A glycine lay exposed on a helix of the target, an EthD domain-containing protein from Alphaproteobacteria. Having no side chain, glycine leaves a low spot where another protein can come close to the backbone. Around this one were alanines and leucines, a border of charged and polar residues, and a few neighbouring strands.

Target sequence: MYIVSVLYPKGNFDLDYYRQSHLPLVDRLLTPEGMSEMAYWQPTEDAPDAPFQLIAELRFADAETAGKALALHGKTTQDDIPNFTSVTPLILTGTLRAG

The starting design was a helical minibinder of 83 residues: QSEEELRREAEEGFRLARAFYEKNGWDLGTLEILYRIKSPDMFVAYASAVREMMEEGSSDPDTLAEKFREAVARLEERKRRQQ

The two are predicted to dock like this:
């Protein structure tokens, strides 16, 4: 299982737009290309020095599938980010391992 | 097509794609991720799509996606014929 994580630093963030518009856009574009699961989580607010406010996790069977999906649609999904936040997310990728 | 020659082509393609991204204000981090996770032959296909974009003077992301899909289809057809 290959994972693409999108980590949003703290800043303004329109969560309603993110949930109602951005995530459906991502699902519409990436699921046909092999994204098997999409979820997000928000760190607990009791850590005022936490570096990120929201973390999205996109899962693919393997790196080739993820790379193809991002090459096809990454630009379009990234162009939507200014509609819900002014922060620049960090993107990390890797193999999801049990343990 | 040797593994070393393919790796060299991918490196050249990365430099070309980087110039395209910089000219159009596209996120270089995305390009670096693509280069890291794709096999060399798949990235060479991506870079050939970028080259076509530059030759046509286009910066439309949908056009790049179409050209990349076509380049991948050609690569996959060649692999089938080599079996």
């Amino acid at each position: 299982m290959y994972i693409v994580s999108v980590l949003y630093p703290k800043g303004n963030f329109d969560l309603d737009y993110y949930r109602q518009s951005h995530l459906p856009l991502v699902d519409r574009l990436l699921t046909p290309e092999g994204m098997s699961e999409m979820a997000y989580w928000q760190p607990t607010e009791d850590a005022p020095d936490a570096p990120f406010q929201l973390i999205a996790e996109l899962r693919f069977a393997d790196a080739e599938t993820a790379g193809k999906a991002l090459a096809l649609h990454g630009k379009t999904t990234q162009d939507d980010i200014p509609n819900f936040t002014s922060v620049t997310p960090l993107i990390l990728t890797g193999t999801l391992r049990a343990g | 097509q040797s593994e070393e020659e393919l790796r060299r082509e991918a490196e050249e393609g990365f430099r070309l794609a980087r110039a395209f991204y910089e000219k159009n204000g596209w996120d270089l981090g995305t390009l670096e991720i693509l280069y890291r996770i794709k096999s060399p032959d798949m990235f060479v296909a991506y870079a050939s799509a970028v080259r076509e974009m530059m030759e046509e003077g286009s910066s439309d992301p949908d056009t790049l996606a179409e050209k990349f899909r076509e380049a991948v289809a050609r690569l996959e057809e060649r692999k089938r014929r080599q079996q």

All structures and outcomes described here were predicted by computation, and none was checked at the bench.

In the starting model, Ile33, Leu34 and Ile37 of the binder's second helix covered the surface running from target Gly67, Leu70 and Ala71 to the strand residues Tyr2 and Ile91. The binder's fourth helix brought Ala65, Phe68 and Arg69 against target Leu72. Each step made one swap in the running best, which at first was the starting design.

The first step, Met42Tyr in the binder's third helix, ranked far worse. The methionine had only grazed target Glu64, yet with tyrosine the binder could not be placed reliably on the target. A rigid ring may have been harder to accommodate than a flexible chain, but so faint a contact did not explain the size of the loss.

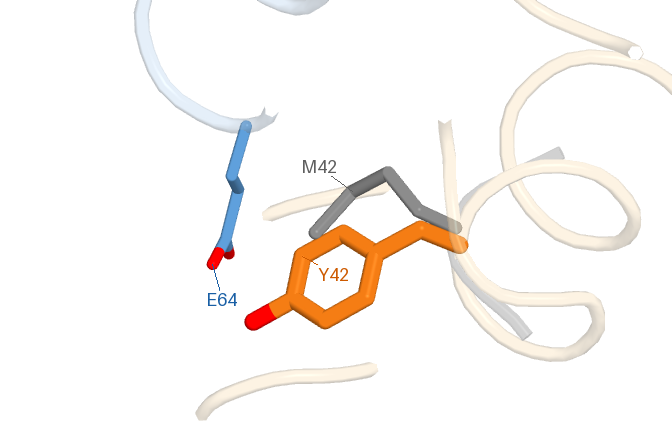
Met42Tyr near target Glu64, with the variant laid onto the earlier pose, the old side chain in gray, the new one in orange and the target residue in blue. The close-ups each come from a single predicted structure, whose polar contacts are dashed; some don't hold up in repeat predictions, and the text doesn't count them.

With Phe68His, in the fourth helix, the modelled interface deteriorated sharply. Phenylalanine had rested across target Lys68, Ala71 and Leu72, whereas the histidine variant had no dependable binding arrangement. Histidine keeps a flat ring but is smaller and more polar, which probably suited it poorly to a patch of aliphatic carbon.

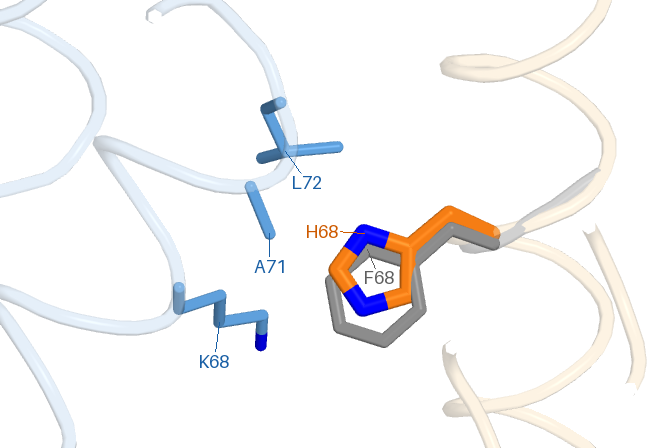
Phe68His superimposed on the earlier pose, with target Lys68, Ala71 and Leu72.

Ala65Met, one turn earlier on the same helix, also ranked far worse. The alanine's methyl group had sat against target Leu72, and lengthening it left the position of the binder uncertain. The likely reading was that the two helices ran too close here to admit a long side chain.

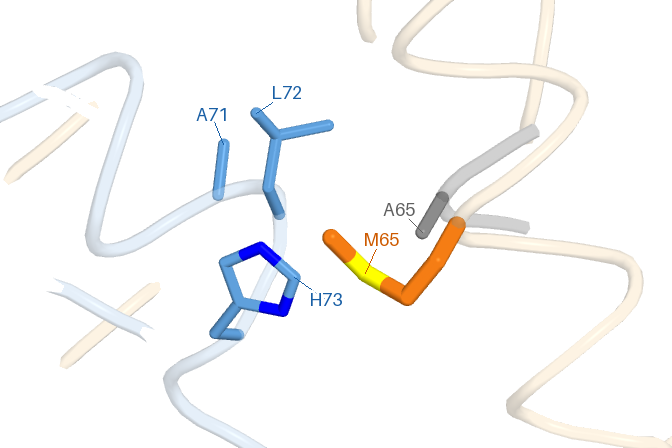
Ala65Met overlaid on the earlier pose, beside target Ala71, Leu72 and His73.

In the loop before the binder's second helix, Trp26Tyr ranked worse. Tryptophan had lain against target Lys75, while tyrosine yielded no trustworthy model of the complex. A lysine presents a long hydrocarbon stem beneath its charge, and the broad indole may have covered that stem better than a single ring could.

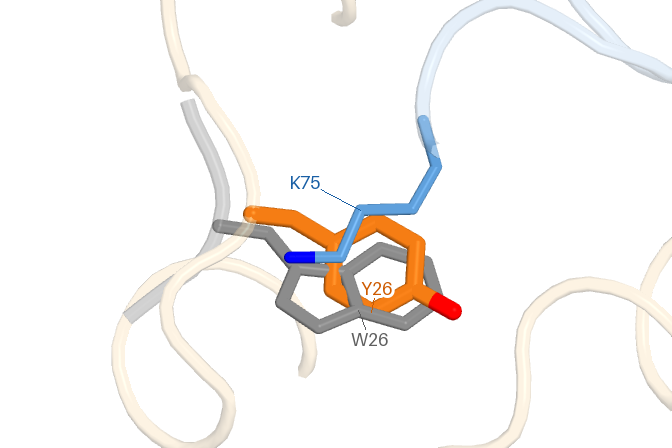
Trp26Tyr beside target Lys75.

The modelled interface deteriorated with Leu34Phe, in the second helix. Leucine had nestled among target Gly67, Leu70 and Ala71, but the phenylalanine variant found no convincing placement. Since both side chains are hydrophobic, shape was the more plausible cause, with a branched tip fitting the shallow hollow better than a wide ring. The starting design remained the running best.

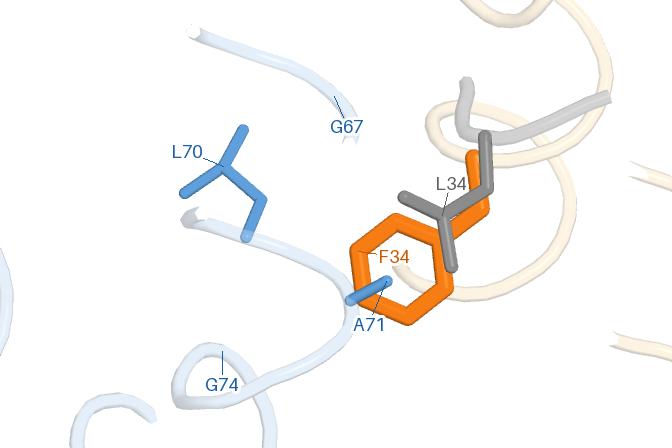
Leu34Phe with target Gly67, Leu70, Ala71 and Gly74.

Thr30Met, also in the second helix, ranked far better and became the running best. Threonine had formed a hydrogen bond to target Gln78, while methionine lay along Leu70, Gly74 and Gln78. Its flexible, nonpolar chain probably filled the space left open above this second target glycine. Gln78 still had a polar partner, because binder Asp27 now leaned against it and formed a hydrogen bond. The gain came despite the loss of a salt bridge between binder Glu76 and target Lys68.

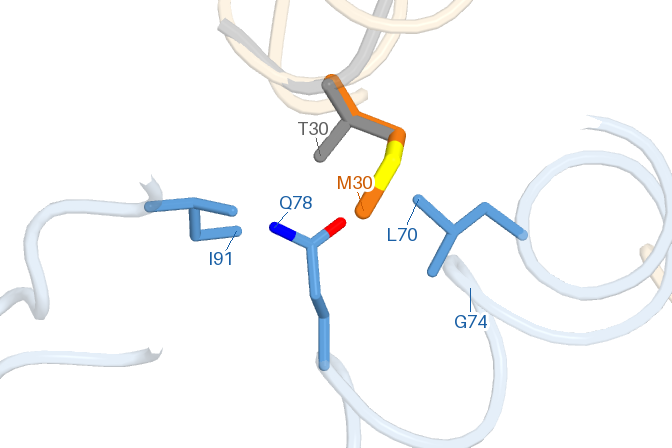
Thr30Met with target Leu70, Gly74, Gln78 and Ile91.

Made in the design carrying Met30, the loop swap Asp27Met ranked far worse. The aspartate's hydrogen bond and close contact with target Gln78 disappeared, and the methionine touched target Thr88 instead. A carboxylate readily accepts a hydrogen bond from a glutamine amide, and the new nonpolar contact was apparently a poor substitute.

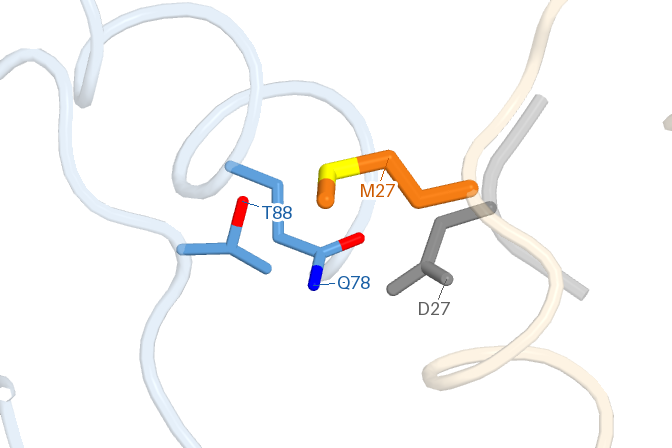
Asp27Met with target Gln78 and Thr88.

Arg69Met, in the fourth helix, caused a large deterioration of the modelled interface. Arginine had both lain against target Leu72 and formed a salt bridge with target Glu33. Methionine kept only the leucine contact, which suggested that much of the arginine's value came from its charged tip.

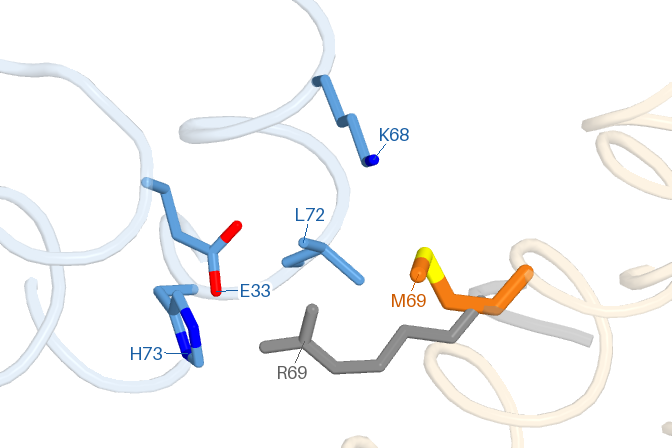
Arg69Met with target Glu33, Lys68, Leu72 and His73.

The next step, Lys38Tyr in the loop after the second helix, ranked far worse. In the running best, the lysine rested against target Gly67. Tyrosine preserved that contact and added hydrogen bonds to the backbone of target Gly67 and Lys68. Elsewhere, binder Leu34 gained contact with Gly67, while binder Met30 lost its contact with Gly74. The ring may have nudged the second helix out of its favourable seat, at a cost that the new hydrogen bonds did not repay.

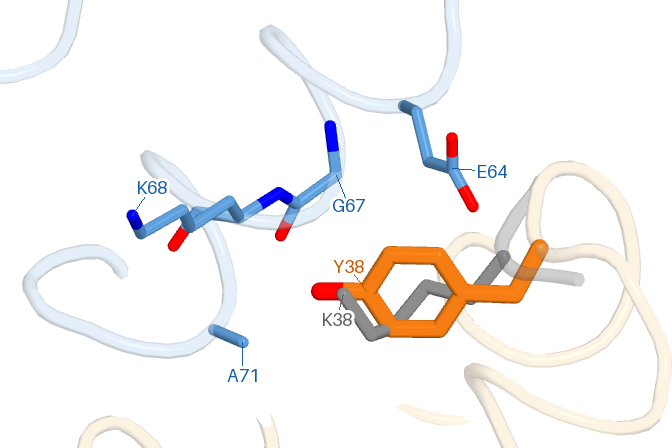
Lys38Tyr with target Glu64, Gly67, Lys68 and Ala71.

Back in the fourth helix, Arg69Thr ranked far worse as well. Short and uncharged, threonine lost the salt bridge to target Glu33 and only brushed Leu72. Both replacements of this arginine had thus given up the ion pair and fared badly, whether or not the leucine stayed covered, strengthening the inference that the charge mattered.

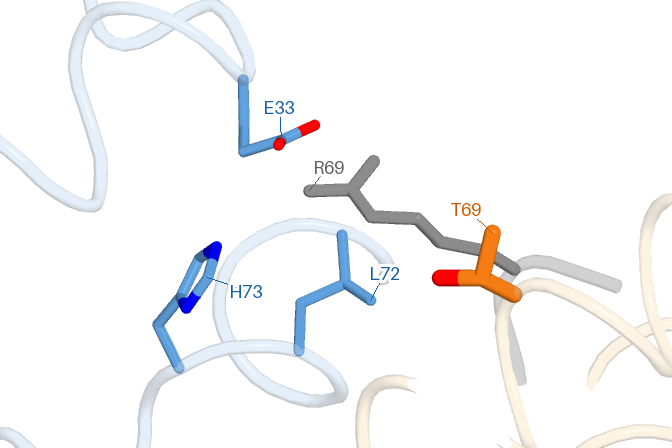
Arg69Thr with target Glu33, Leu72 and His73.

At the neighbouring binder position, Phe68Gln made the modelled interface much worse. Where the ring had spanned target Lys68, Ala71 and Leu72, glutamine made no lasting contact, and the binder sat differently on the target. The phenylalanine therefore seemed to help set the orientation of the whole binder.

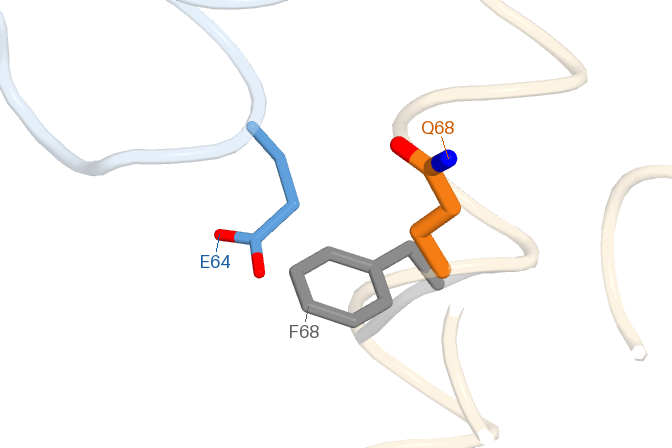
Phe68Gln near target Glu64, with the old binder laid onto the new pose.

Phe68Leu likewise ranked far worse. The swap preserved hydrophobic character opposite target Lys68, Ala71 and Leu72, but no reliable complex emerged. Taken with histidine and glutamine, leucine suggested that this patch needed breadth and a nonpolar surface together, as a phenyl ring provides.

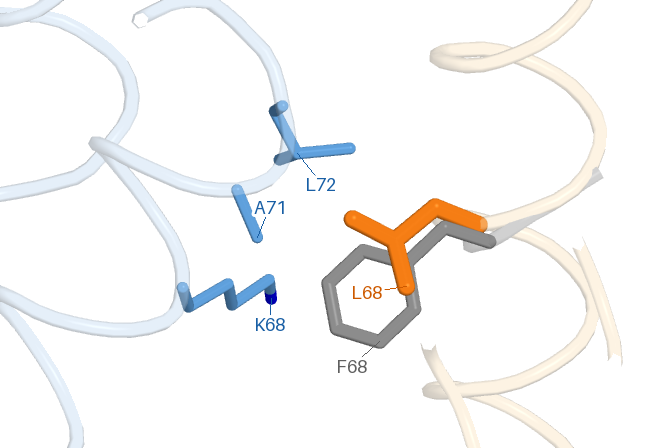
Phe68Leu with target Lys68, Ala71 and Leu72.

With Ile33Trp, in the second helix, the modelled interface deteriorated greatly. Isoleucine had met target Ile91. Tryptophan instead reached target Tyr2, Ala66, Gly67, Leu70 and Thr93, forming a hydrogen bond to the threonine. Around it, binder Leu34 gained contact with Gly67, but binder Lys38 lost its own, and both Met30 and Leu34 came away from target Leu70. The bulky indole appeared to win its contacts by displacing neighbours that had fitted well.

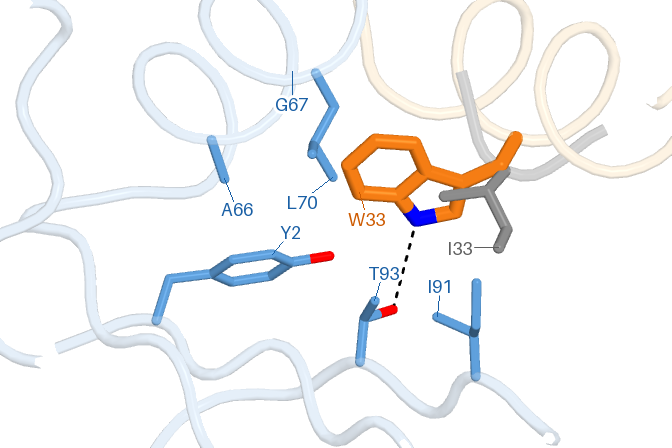
Ile33Trp with target Tyr2, Ala66, Gly67, Leu70, Ile91 and Thr93.

Met30Gln ranked far worse than the running best. Glutamine is about as long as methionine, yet it only skimmed target Leu70, Gly74, Gln78 and Ile91, where methionine had fitted closely against the first three. Reach alone was evidently insufficient. As with the original threonine, a polar side chain seemed ill matched to this largely nonpolar stretch.

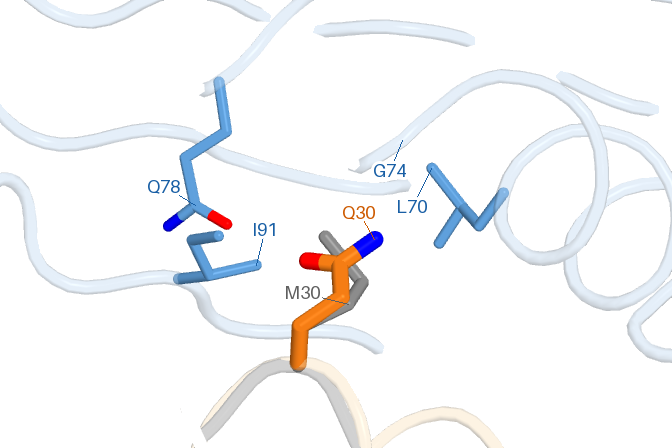
Met30Gln with target Leu70, Gly74, Gln78 and Ile91.

In the third helix, Tyr46Val brought a steep fall in rank. Tyrosine had extended to target Ala71, and with valine the binder's placement became uncertain. Valine was probably too short to cross the gap, and its branching near the backbone may also have suited the helix less well.

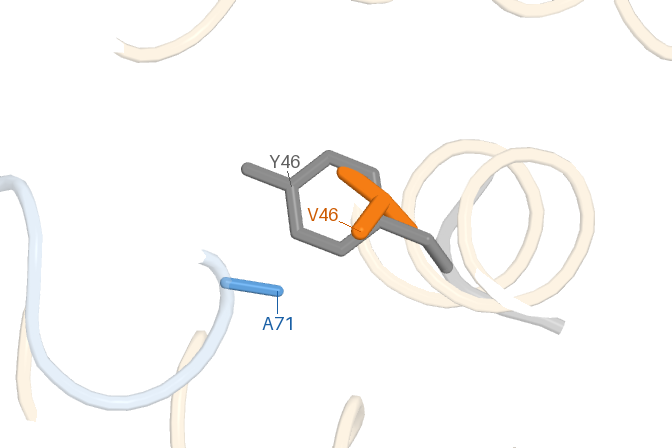
Tyr46Val opposite target Ala71.

Gly29Gln, early in the second helix, improved the modelled interface and was carried forward with Met30. Glycine had made no persistent contact. Glutamine formed hydrogen bonds to the backbone of target Pro89 and Ile91 and lay against Leu90. An amide can both donate and accept hydrogen bonds, which plausibly matched it to the exposed backbone at the start of this strand, and replacing glycine may also have steadied the binder's helix. Meanwhile, binder Ile33 gained contact with target Thr93, and binder Lys38 drew back from Gly67.

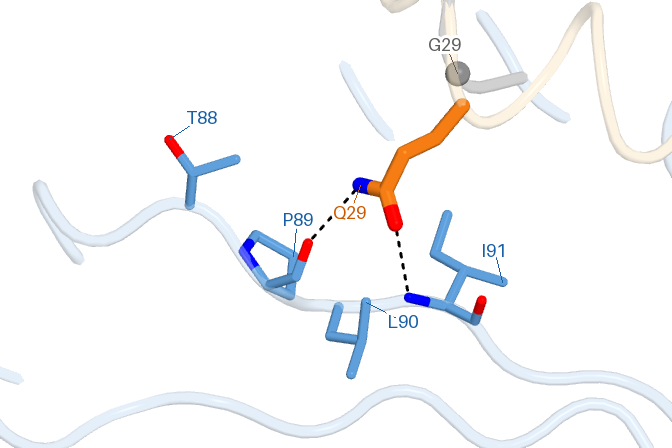
Gly29Gln with target Thr88, Pro89, Leu90 and Ile91.

Against this new running best, Ala65Val in the fourth helix ranked worse. Valine touched target Leu72 as alanine had, and binder Gln29 even gained contact with target Ile91, so the contacts did not account for the decline. Together with the earlier methionine, however, the result was consistent with a tight approach that favoured a small side chain.

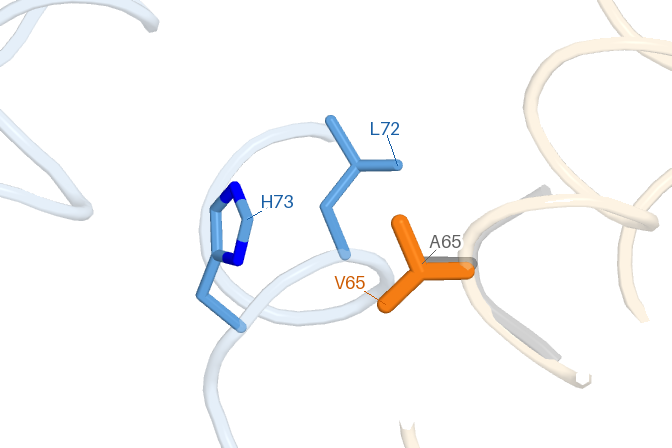
Ala65Val with target Leu72 and His73.

The charge reversal Lys38Glu ranked better and joined Gln29 and Met30 in the running best. By this stage the binder's loop lysine was in only glancing contact with target Gly67 and Lys68. Glutamate settled against Gly67, and binder Gln29 came to rest against target Ile91. Removing a positive charge near target Lys68 may have eased repulsion, and without the bulk of the tyrosine tried earlier. No salt bridge to the glutamate appeared, so the electrostatic explanation remained an inference.

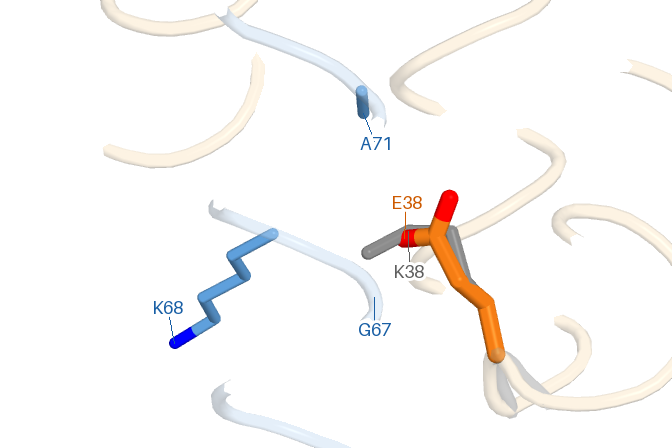
Lys38Glu with target Gly67, Lys68 and Ala71.

Asp62Ser, near the start of the fourth helix, left the ranking essentially unchanged and was not kept. Aspartate had scarcely reached target Thr76, and serine had no consistent contact with the target. This position probably lay too far out on the rim for the exchange to matter.

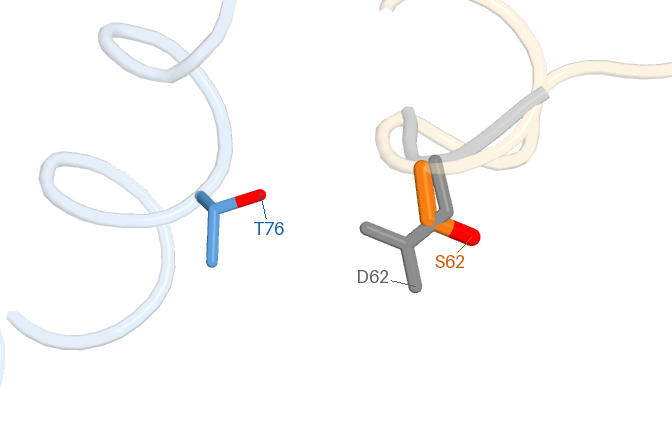
Asp62Ser near target Thr76.

The best design overall combined Gly29Gln, Thr30Met and Lys38Glu. It ranked far better than the start, and its interface was predicted with confidence. In that model, binder Met42 lay against target Lys68, and the salt bridge from binder Glu76 to the same lysine was present again.

Final sequence: QSEEELRREAEEGFRLARAFYEKNGWDLQMLEILYRIESPDMFVAYASAVREMMEEGSSDPDTLAEKFREAVARLEERKRRQQ

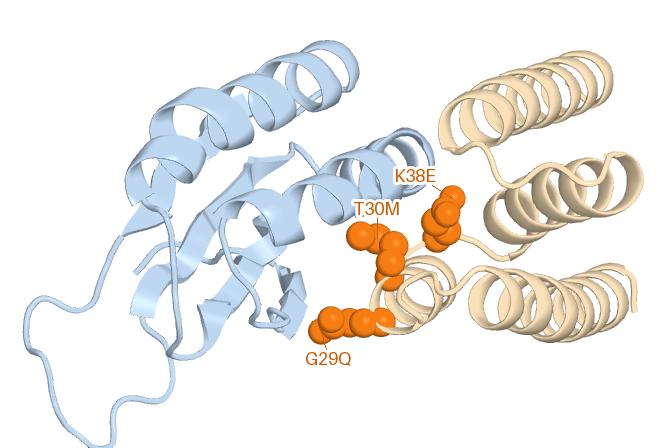
The whole final complex, with the target in pale blue, the binder in pale orange and the side chains changed by Gly29Gln, Thr30Met and Lys38Glu as orange spheres.

Against this target, the predictions favoured a closely fitted nonpolar cover for the helix face from Gly67 to Gly74. On the binder, that meant a long, flexible methionine at position 30, aliphatic side chains of moderate size at 33 and 34, a small alanine at 65 and a phenyl ring at 68. Binder Trp26, Met42 and Tyr46 were each preferred to the one alternative tried. Around this centre, the favoured polar residues had specific partners: binder Asp27 with target Gln78, binder Gln29 with the backbone of target Pro89 and Ile91, and binder Arg69 with target Glu33. At binder position 38, beside target Gly67 and Lys68, glutamate was the preferred side chain.

The predictions disfavoured extra bulk at binder positions 33, 34, 38, 42 and 65, smaller replacements for the aromatics at 26, 46 and 68, polar side chains at 30, and loss of the charged groups at 27 and 69. Added contacts did not help when they came with the loss of Met30's close fit. The favoured swaps engaged more of the target while leaving that nonpolar centre in place.